Scientist: A methionine on one of the target's strands lies just where the binder's own strand pairs up. The target is a domain of unknown function from Thermoactinomycetaceae, and its partner is a 73-residue minibinder.

Target sequence: MNIRFQTPYQYVFIHQGIKHLLLLWKKERKREIYIIEEEKEEVMVLRYPGETYSDLILQELEPLFFQRLEMDGRTFLAVLGATFTHQQRTMAMYYDPDHPDKSLFFFEYSGEEIFEISENEYPEVVQTFMREFPEYFTETPG

Starting binder: EPDLSGLSKEEAQEYLDERLNPRFYRRKRERFDALADILRRARGAGRIIVDFEWADDDDDDDDDVLIVYVRIQ

Modelled complex:
């Protein structure tokens, strides 16, 4: 038998154009933010941004970081993957961490809440996301 | 780039879903236990450089083996 500390949950999200790594240490009730400064095929460079920055990011985003969503009659816990701008409004992308390659889900972010995007606007929001975040898709140019 | 403005919500969603890159989420694999421990101990360090190596041993459907090398500056 070995004795090991609990591993954190690890989430990457993009906010204001900056990639962040969120670590959740549940037993220690601790949340830590690192900035991903570089990410290449085999190298990742992380920086601790300091307590003031970390507290501000967590204060803004923690209430919205997890969302209970429903798809195909099944509920799951979705995680914030990115915020981005579409026509001067902030949008949020969520994903299922257990099936991240199945689908992405989009909402409008306003006033520390999320809202459904109208059916008429939704395709344009998807197009904006695919243009700004090509790394999520297999057809990214080399 | 594609023009999705003529699609319905469902069509745009399906277009996106069919093109998702599963490799984007490789950093969320549970094999980062050593990285998490190093990040906990390195809190307050300037920069943490992480190198990944994907071992090509795929007889198992658990995909590639990820090897992580960490340097602290």
């Amino acid at each position: 038998m070995n004795i090991r500390f609990q591993t954190p949950y690890q989430y990457v999200f993009i906010h204001q154009g900056i990639k962040h790594l969120l670590l959740l240490w549940k037993k220690e009730r601790k949340r830590e933010i690192y900035i991903i400064e570089e990410e290449k095929e085999e190298v990742m460079v992380l920086r601790y941004p300091g307590e003031t920055y970390s507290d501000l990011i967590l204060q803004e985003l923690e209430p919205l970081f997890f969302q209970r969503l429903e798809m195909d009659g099944r509920t799951f816990l979705a995680v914030l993957g990115a915020t981005f701008t579409h026509q001067q409004r902030t949008m949020a992308m969520y994903y299922d961490p257990d099936h991240p390659d199945k689908s992405l889900f989009f909402f409008e972010y306003s006033g520390e809440e999320i809202f459904e995007i109208s059916e008429n606007e939704y395709p344009e929001v998807v197009q904006t996301f695919m243009r700004e975040f090509p790394e999520y898709f297999t057809e990214t140019p080399g | 780039e594609p023009d999705l403005s003529g699609l319905s919500k469902e069509e745009a969603q399906e277009y996106l879903d069919e093109r998702l890159n599963p490799r984007f989420y490789r950093r969320k694999r549970e094999r980062f236990d050593a990285l998490a421990d190093i990040l906990r101990r390195a809190r307050g360090a300037g920069r943490i450089i992480v190198d990944f190596e994907w071992a090509d041993d795929d007889d198992d459907d658990d995909d590639d083996v990820l090897i992580v090398y960490v340097r602290i500056q």

Colleague: That is target Met44. Every structure and binding effect here is computed, and none is measured. Each round compares a substitution with the parent, the best design so far.

Scientist: The first round is p.Gln13Asp. Is it affinity-enhancing, affinity-reducing or neutral?

Colleague: Strongly affinity-reducing, by prediction. Gln13, in the binder's first helix, hydrogen-bonds to target Ser103, Tyr122 and the Leu104 backbone. The variant has no reliable docked structure. Aspartate is shorter, charged and unable to donate hydrogen bonds, so it probably cannot sustain that network.

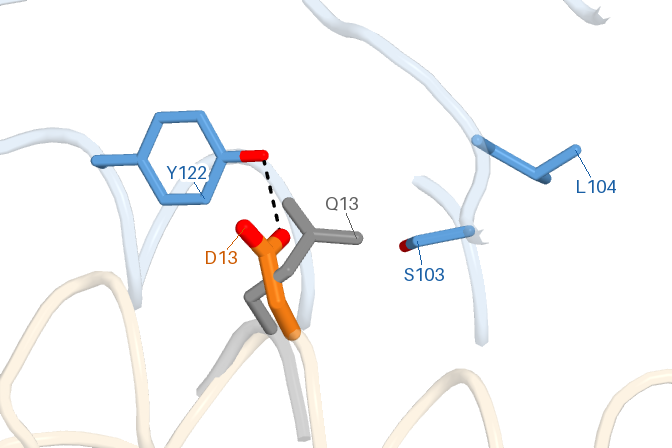
The p.Gln13Asp site with target Ser103, Leu104 and Tyr122, showing the old side chain in gray, the new in orange and target residues in blue. Dashes in these pictures mark polar contacts in a single prediction; a bond that most other predictions lack is treated as absent in the text.

Scientist: Would p.Phe52Val be preferred over the parent?

Colleague: No, the parent is predicted to bind better. Phe52, on the binder's strand, pairs its backbone with target Glu42 and rests against Glu42 and Met44. With valine, the binder cannot be placed confidently. Valine suits strands, but presumably covers too little of the surface beneath the ring.

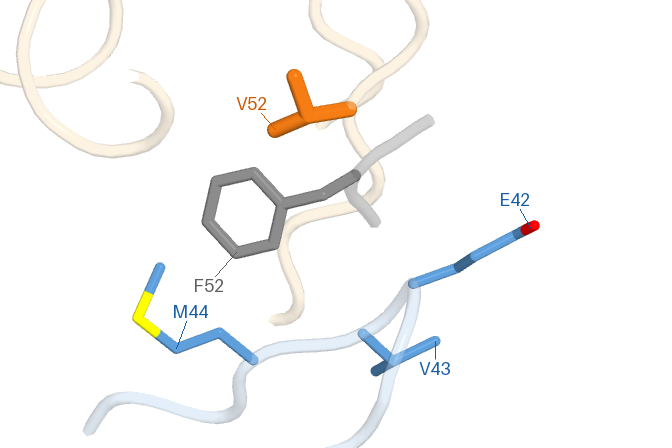
The p.Phe52Val site with target Glu42, Val43 and Met44.

Scientist: If p.Ala12Val were the only difference, would binding stay the same?

Colleague: No, it is expected to decrease. Ala12, in the binder's first helix, sits against target Pro123, while the variant's placement is uncertain. A branched side chain may crowd that spot, and valine is also less comfortable in a helix.

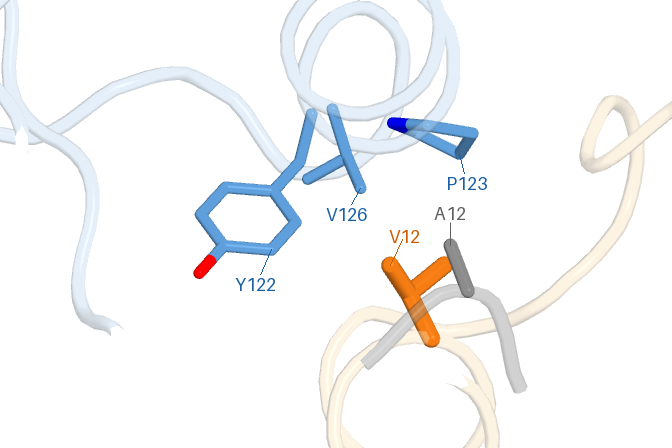
The p.Ala12Val site with target Tyr122, Pro123 and Val126.

Scientist: Claim: p.Ile48Val is a better binder than the parent. Agree or disagree?

Colleague: Disagree; it is modelled as weaker. The binder's strand residue Ile48 touches target Tyr34 and pairs its backbone with Leu46. No dependable complex emerges for valine. It is only a methyl group smaller, which suggests that reaching Tyr34 matters.

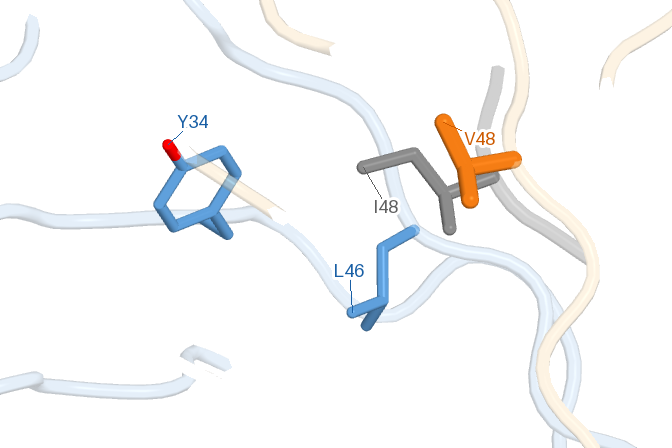
The p.Ile48Val site with target Tyr34 and Leu46.

Scientist: How would you classify p.Gly46Glu?

Colleague: As affinity-enhancing in the predictions, so it becomes the parent. Binder Gly46 only grazes target Leu46, Arg47 and Tyr48, whereas Glu46 makes a backbone-to-backbone hydrogen bond with Tyr48, extending the strand pairing. No salt bridge appears for the glutamate, so the benefit may come from replacing flexible glycine with a residue that steadies the strand.

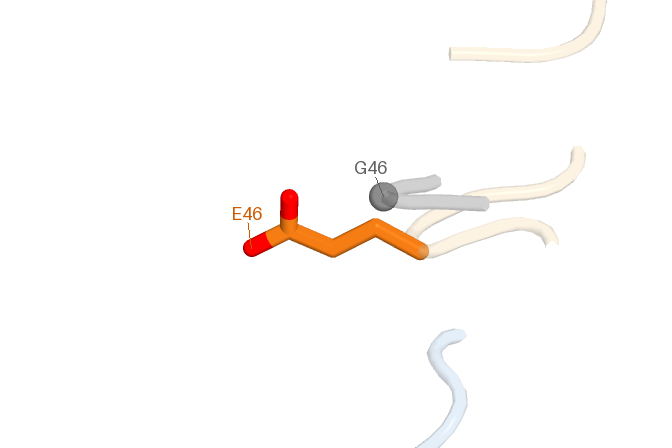
The p.Gly46Glu site, with no target residue near enough to be drawn.

Scientist: Would p.Asn21Ser engage the target better than this new parent?

Colleague: No, its computed binding is far weaker. In the loop between the binder's helices, Asn21 and serine alike bond to the target Tyr136 backbone and touch Phe137 and Thr138. Other contacts shift, with binder Leu35 leaving target Met44 and binder Lys28 nearing the like-charged target Lys19, but the local contacts do not explain so large a loss.

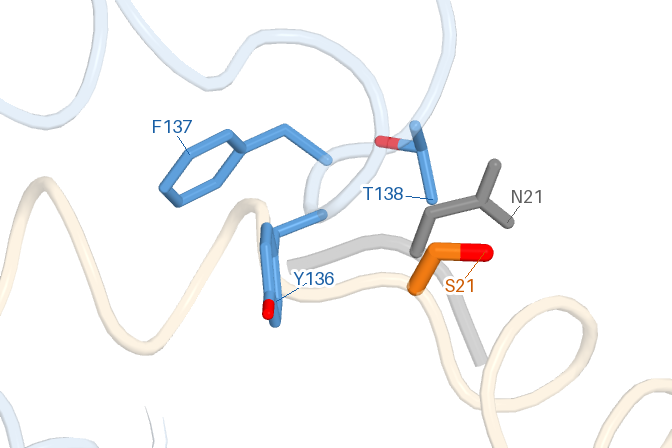
The p.Asn21Ser site with target Tyr136, Phe137 and Thr138.

Scientist: With p.Pro2Thr alone, would binding be unchanged?

Colleague: Yes, it is predicted to stay about the same, and the parent is kept. Pro2, in the binder's N-terminal tail, hydrogen-bonds through its backbone to target Gln127, which threonine merely brushes. That peripheral bond seems to contribute little.

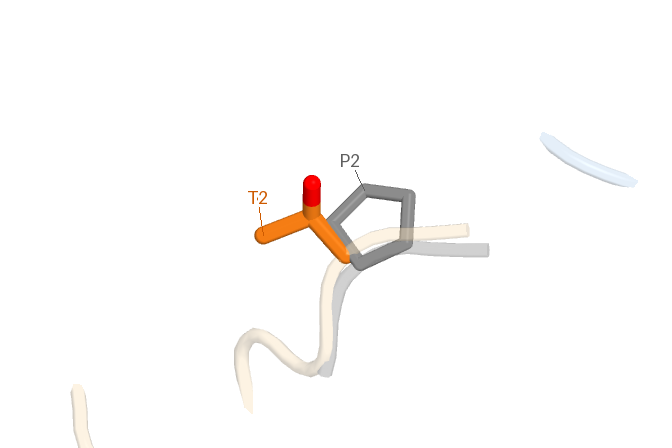
The p.Pro2Thr site, with no target residue near enough to be drawn.

Scientist: Suppose I claim that p.Arg27Tyr improves on the parent.

Colleague: I disagree; it is expected to bind worse. Arg27, in the binder's second helix, forms a salt bridge with target Glu41, and neutral tyrosine hardly reaches that residue. Binder Arg40 gains a bridge to target Glu28, apparently without making up the loss.

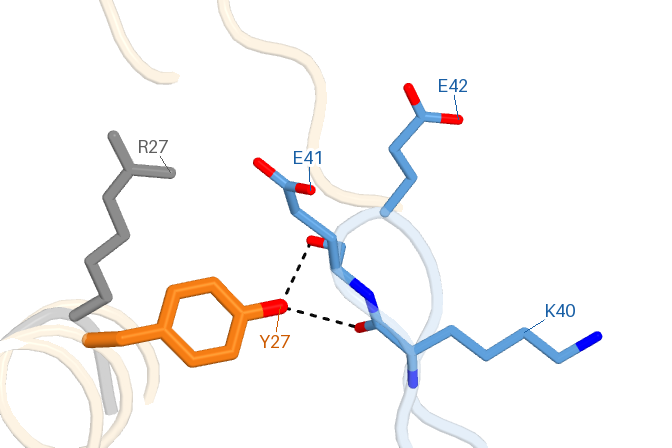
The p.Arg27Tyr site with target Lys40, Glu41 and Glu42.

Scientist: Does p.Arg43Glu enhance affinity, reduce it or leave it alone?

Colleague: It reduces predicted affinity. Arg43, in the loop before the binder's strand, bridges to target Glu28 and Glu32 while lying near Lys30. Glutamate pairs with Lys30 instead, but faces the like charge of Glu32. This mixed patch seems to favor a positive partner overall. Binder Leu35 also loses touch with target Met44.

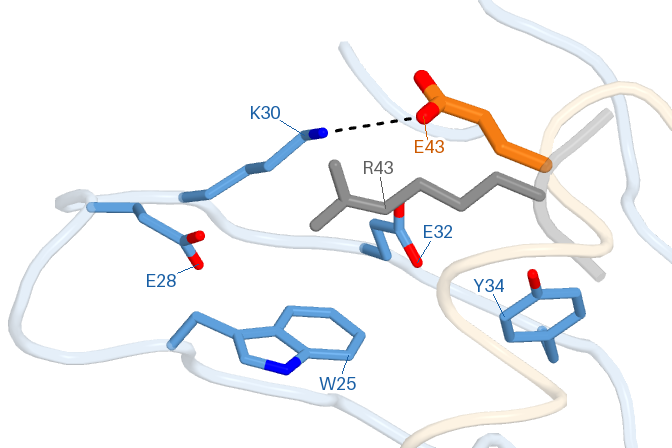
The p.Arg43Glu site with target Trp25, Glu28, Lys30, Glu32 and Tyr34.

Scientist: Is p.Arg31Phe preferable to the parent?

Colleague: No, the parent has the better modelled binding. Arg31, in the binder's second helix, forms a salt bridge with target Glu39; phenylalanine leans on Met44 instead. Binder Arg27 also loses its bridge to target Glu41, and binder Phe32 leaves target Val12 and Leu21. The new nonpolar contact probably cannot repay those losses.

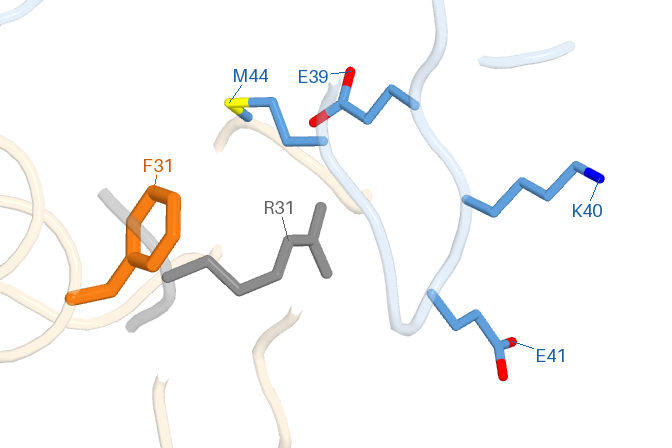
The p.Arg31Phe site with target Glu39, Lys40, Glu41 and Met44.

Scientist: Would binding hold steady with p.Leu35Arg?

Colleague: No, it is predicted to fall sharply. Leu35, further along that binder helix, nestles against target Met44, and the variant yields no trustworthy arrangement. Although acidic target residues are nearby, a long, charged side chain is probably costly to bury against methionine.

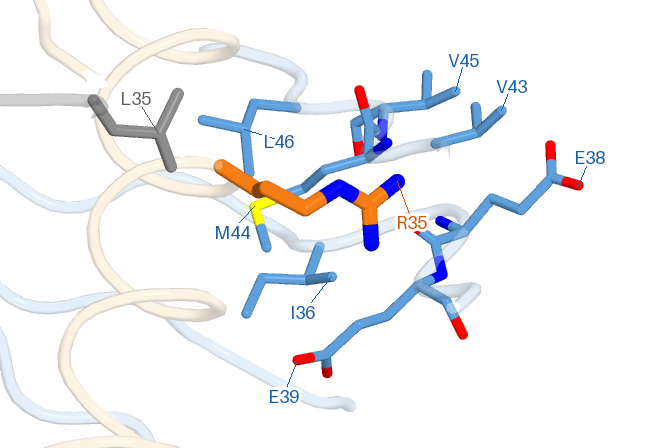
The p.Leu35Arg variant laid onto the parent's pose, with target Ile36, Glu38, Glu39, Val43, Met44, Val45 and Leu46.

Scientist: Agree or disagree: p.Leu16Ala binds better than the parent.

Colleague: Disagree; the prediction is much weaker binding. Leu16, in the binder's first helix, fills a hydrophobic patch of target Leu104, Phe106, Val126, Met130 and Phe137. Alanine only skims Val126, Met130 and Phe137, likely leaving a cavity. Nearby contacts rearrange too, and binder Gln13 loses its bond to target Ser103.

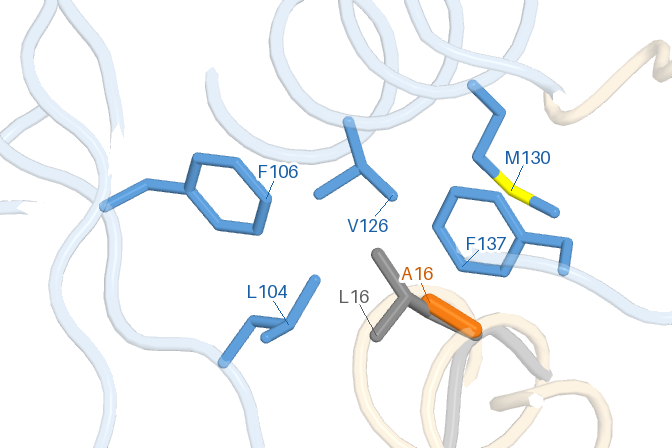
The p.Leu16Ala site with target Leu104, Phe106, Val126, Met130 and Phe137.

Scientist: Which class does p.Arg47Phe fall into?

Colleague: Affinity-reducing, with a large computed drop. Arg47 on the binder's strand forms a salt bridge with target Glu37 and lies against Val45. The phenylalanine variant has no convincing bound position. Its ring cannot pair with the acid and may also fit poorly.

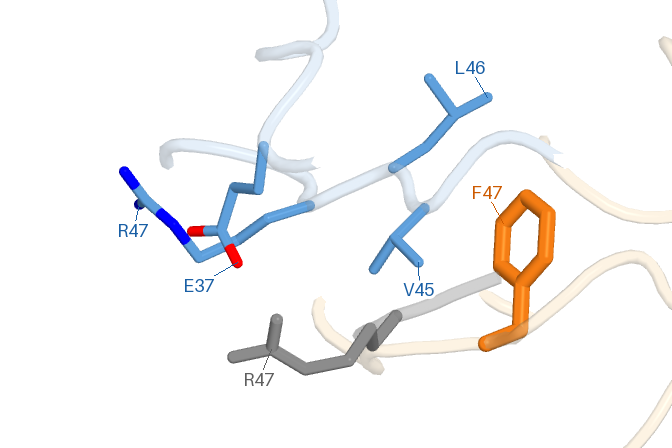
The p.Arg47Phe site with target Glu37, Val45, Leu46 and Arg47.

Scientist: At the same position, would p.Arg47Gln be preferred over the parent?

Colleague: No, it is expected to bind worse, though less severely than phenylalanine. Glutamine keeps the contact with target Val45 but lacks the bridge to Glu37. Together, the variants suggest that positive charge matters here, and that a flexible polar chain is easier to accommodate than a ring.

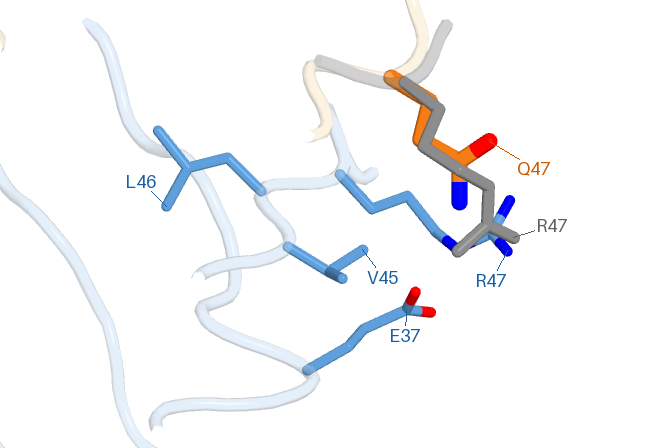
The p.Arg47Gln site with target Glu37, Val45, Leu46 and Arg47.

Scientist: If only p.Lys9Arg differed, would binding remain the same?

Colleague: Yes, the predictions put it about level, so the parent stays. At this position in the binder's first helix, lysine and arginine both lie against target Glu119 and Tyr122. Either long, positive side chain appears to serve.

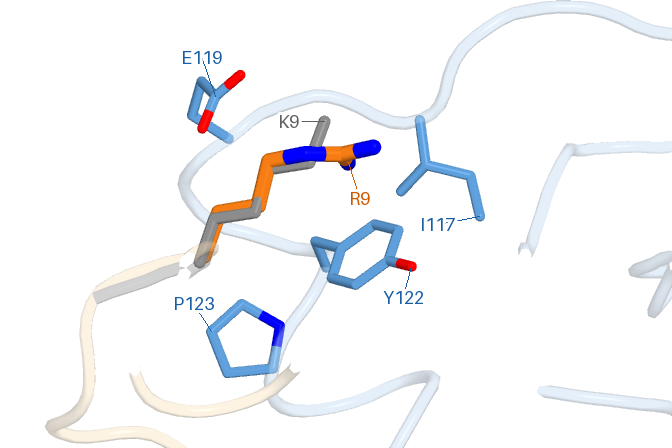
The p.Lys9Arg site with target Ile117, Glu119, Tyr122 and Pro123.

Scientist: Claim: p.Pro22Arg is a better binder than the parent. Your view?

Colleague: Agree, it is predicted to bind better and becomes the parent. Pro22, at the start of the binder's second helix, touches target Asp101. Arginine keeps that contact and adds a salt bridge, plausibly using a charge that proline leaves unanswered. Elsewhere, binder Phe52 gains contact with target Val43, while binder Glu1 leaves target Arg131.

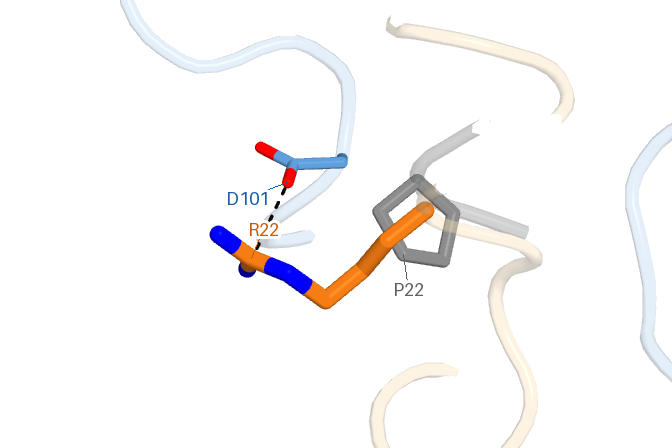
The p.Pro22Arg site with target Asp101.

Scientist: And p.Lys28Arg: enhancing, reducing or neutral?

Colleague: Affinity-enhancing in the models, and it is carried forward. Lys28, in the binder's second helix, touches target Val12. Arginine retains that and reaches Glu39 for a salt bridge, while binder Arg31 gains a hydrogen bond to the target Lys40 backbone. These gains seem to outweigh the nearby positive charge of target Lys19 and the lost bond between binder Pro2 and target Gln127.

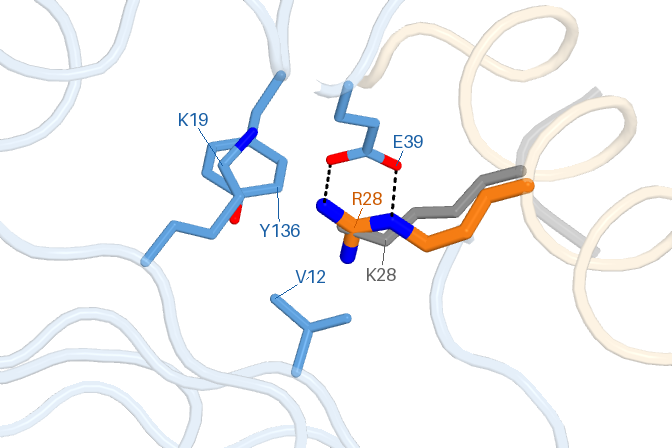
The p.Lys28Arg site with target Val12, Lys19, Glu39 and Tyr136.

Scientist: Which design comes out best overall?

Colleague: The one carrying p.Pro22Arg+p.Lys28Arg+p.Gly46Glu. It is predicted to bind far better than the starting design, with a confidently modelled interface.

Final binder: EPDLSGLSKEEAQEYLDERLNRRFYRRRRERFDALADILRRARGAERIIVDFEWADDDDDDDDDVLIVYVRIQ

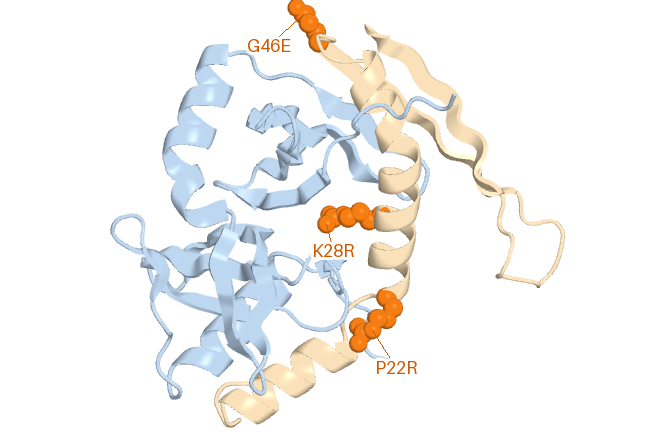
The whole final complex, with the target pale blue, the binder pale orange and the side chains from p.Pro22Arg+p.Lys28Arg+p.Gly46Glu as orange spheres.

Scientist: So what does this target want from a binder?

Colleague: The predictions favor well-fitted nonpolar contacts: binder Leu16 in the patch around target Phe106 and Phe137, binder Leu35 and Phe52 on target Met44, binder Ile48 on target Tyr34, and little Ala12 against target Pro123. They also favor the binder's hydrogen-bonding Gln13, its Asn21 for unclear reasons, and strand pairing extended to target Tyr48, as seen with binder Glu46.

Around those, they favor arginines facing the target's acids: binder Arg22 with Asp101, Arg27 with Glu41, Arg28 and Arg31 with Glu39, Arg43 with Glu28 and Glu32, and Arg47 with Glu37. Binder positions 2 and 9 tolerate the substitutions tried. On these predictions, avoid shrinking the large hydrophobic anchors, enlarging Ala12, putting charge at positions 13 or 35, and neutralizing or reversing the arginines that pair with the target's acidic side chains.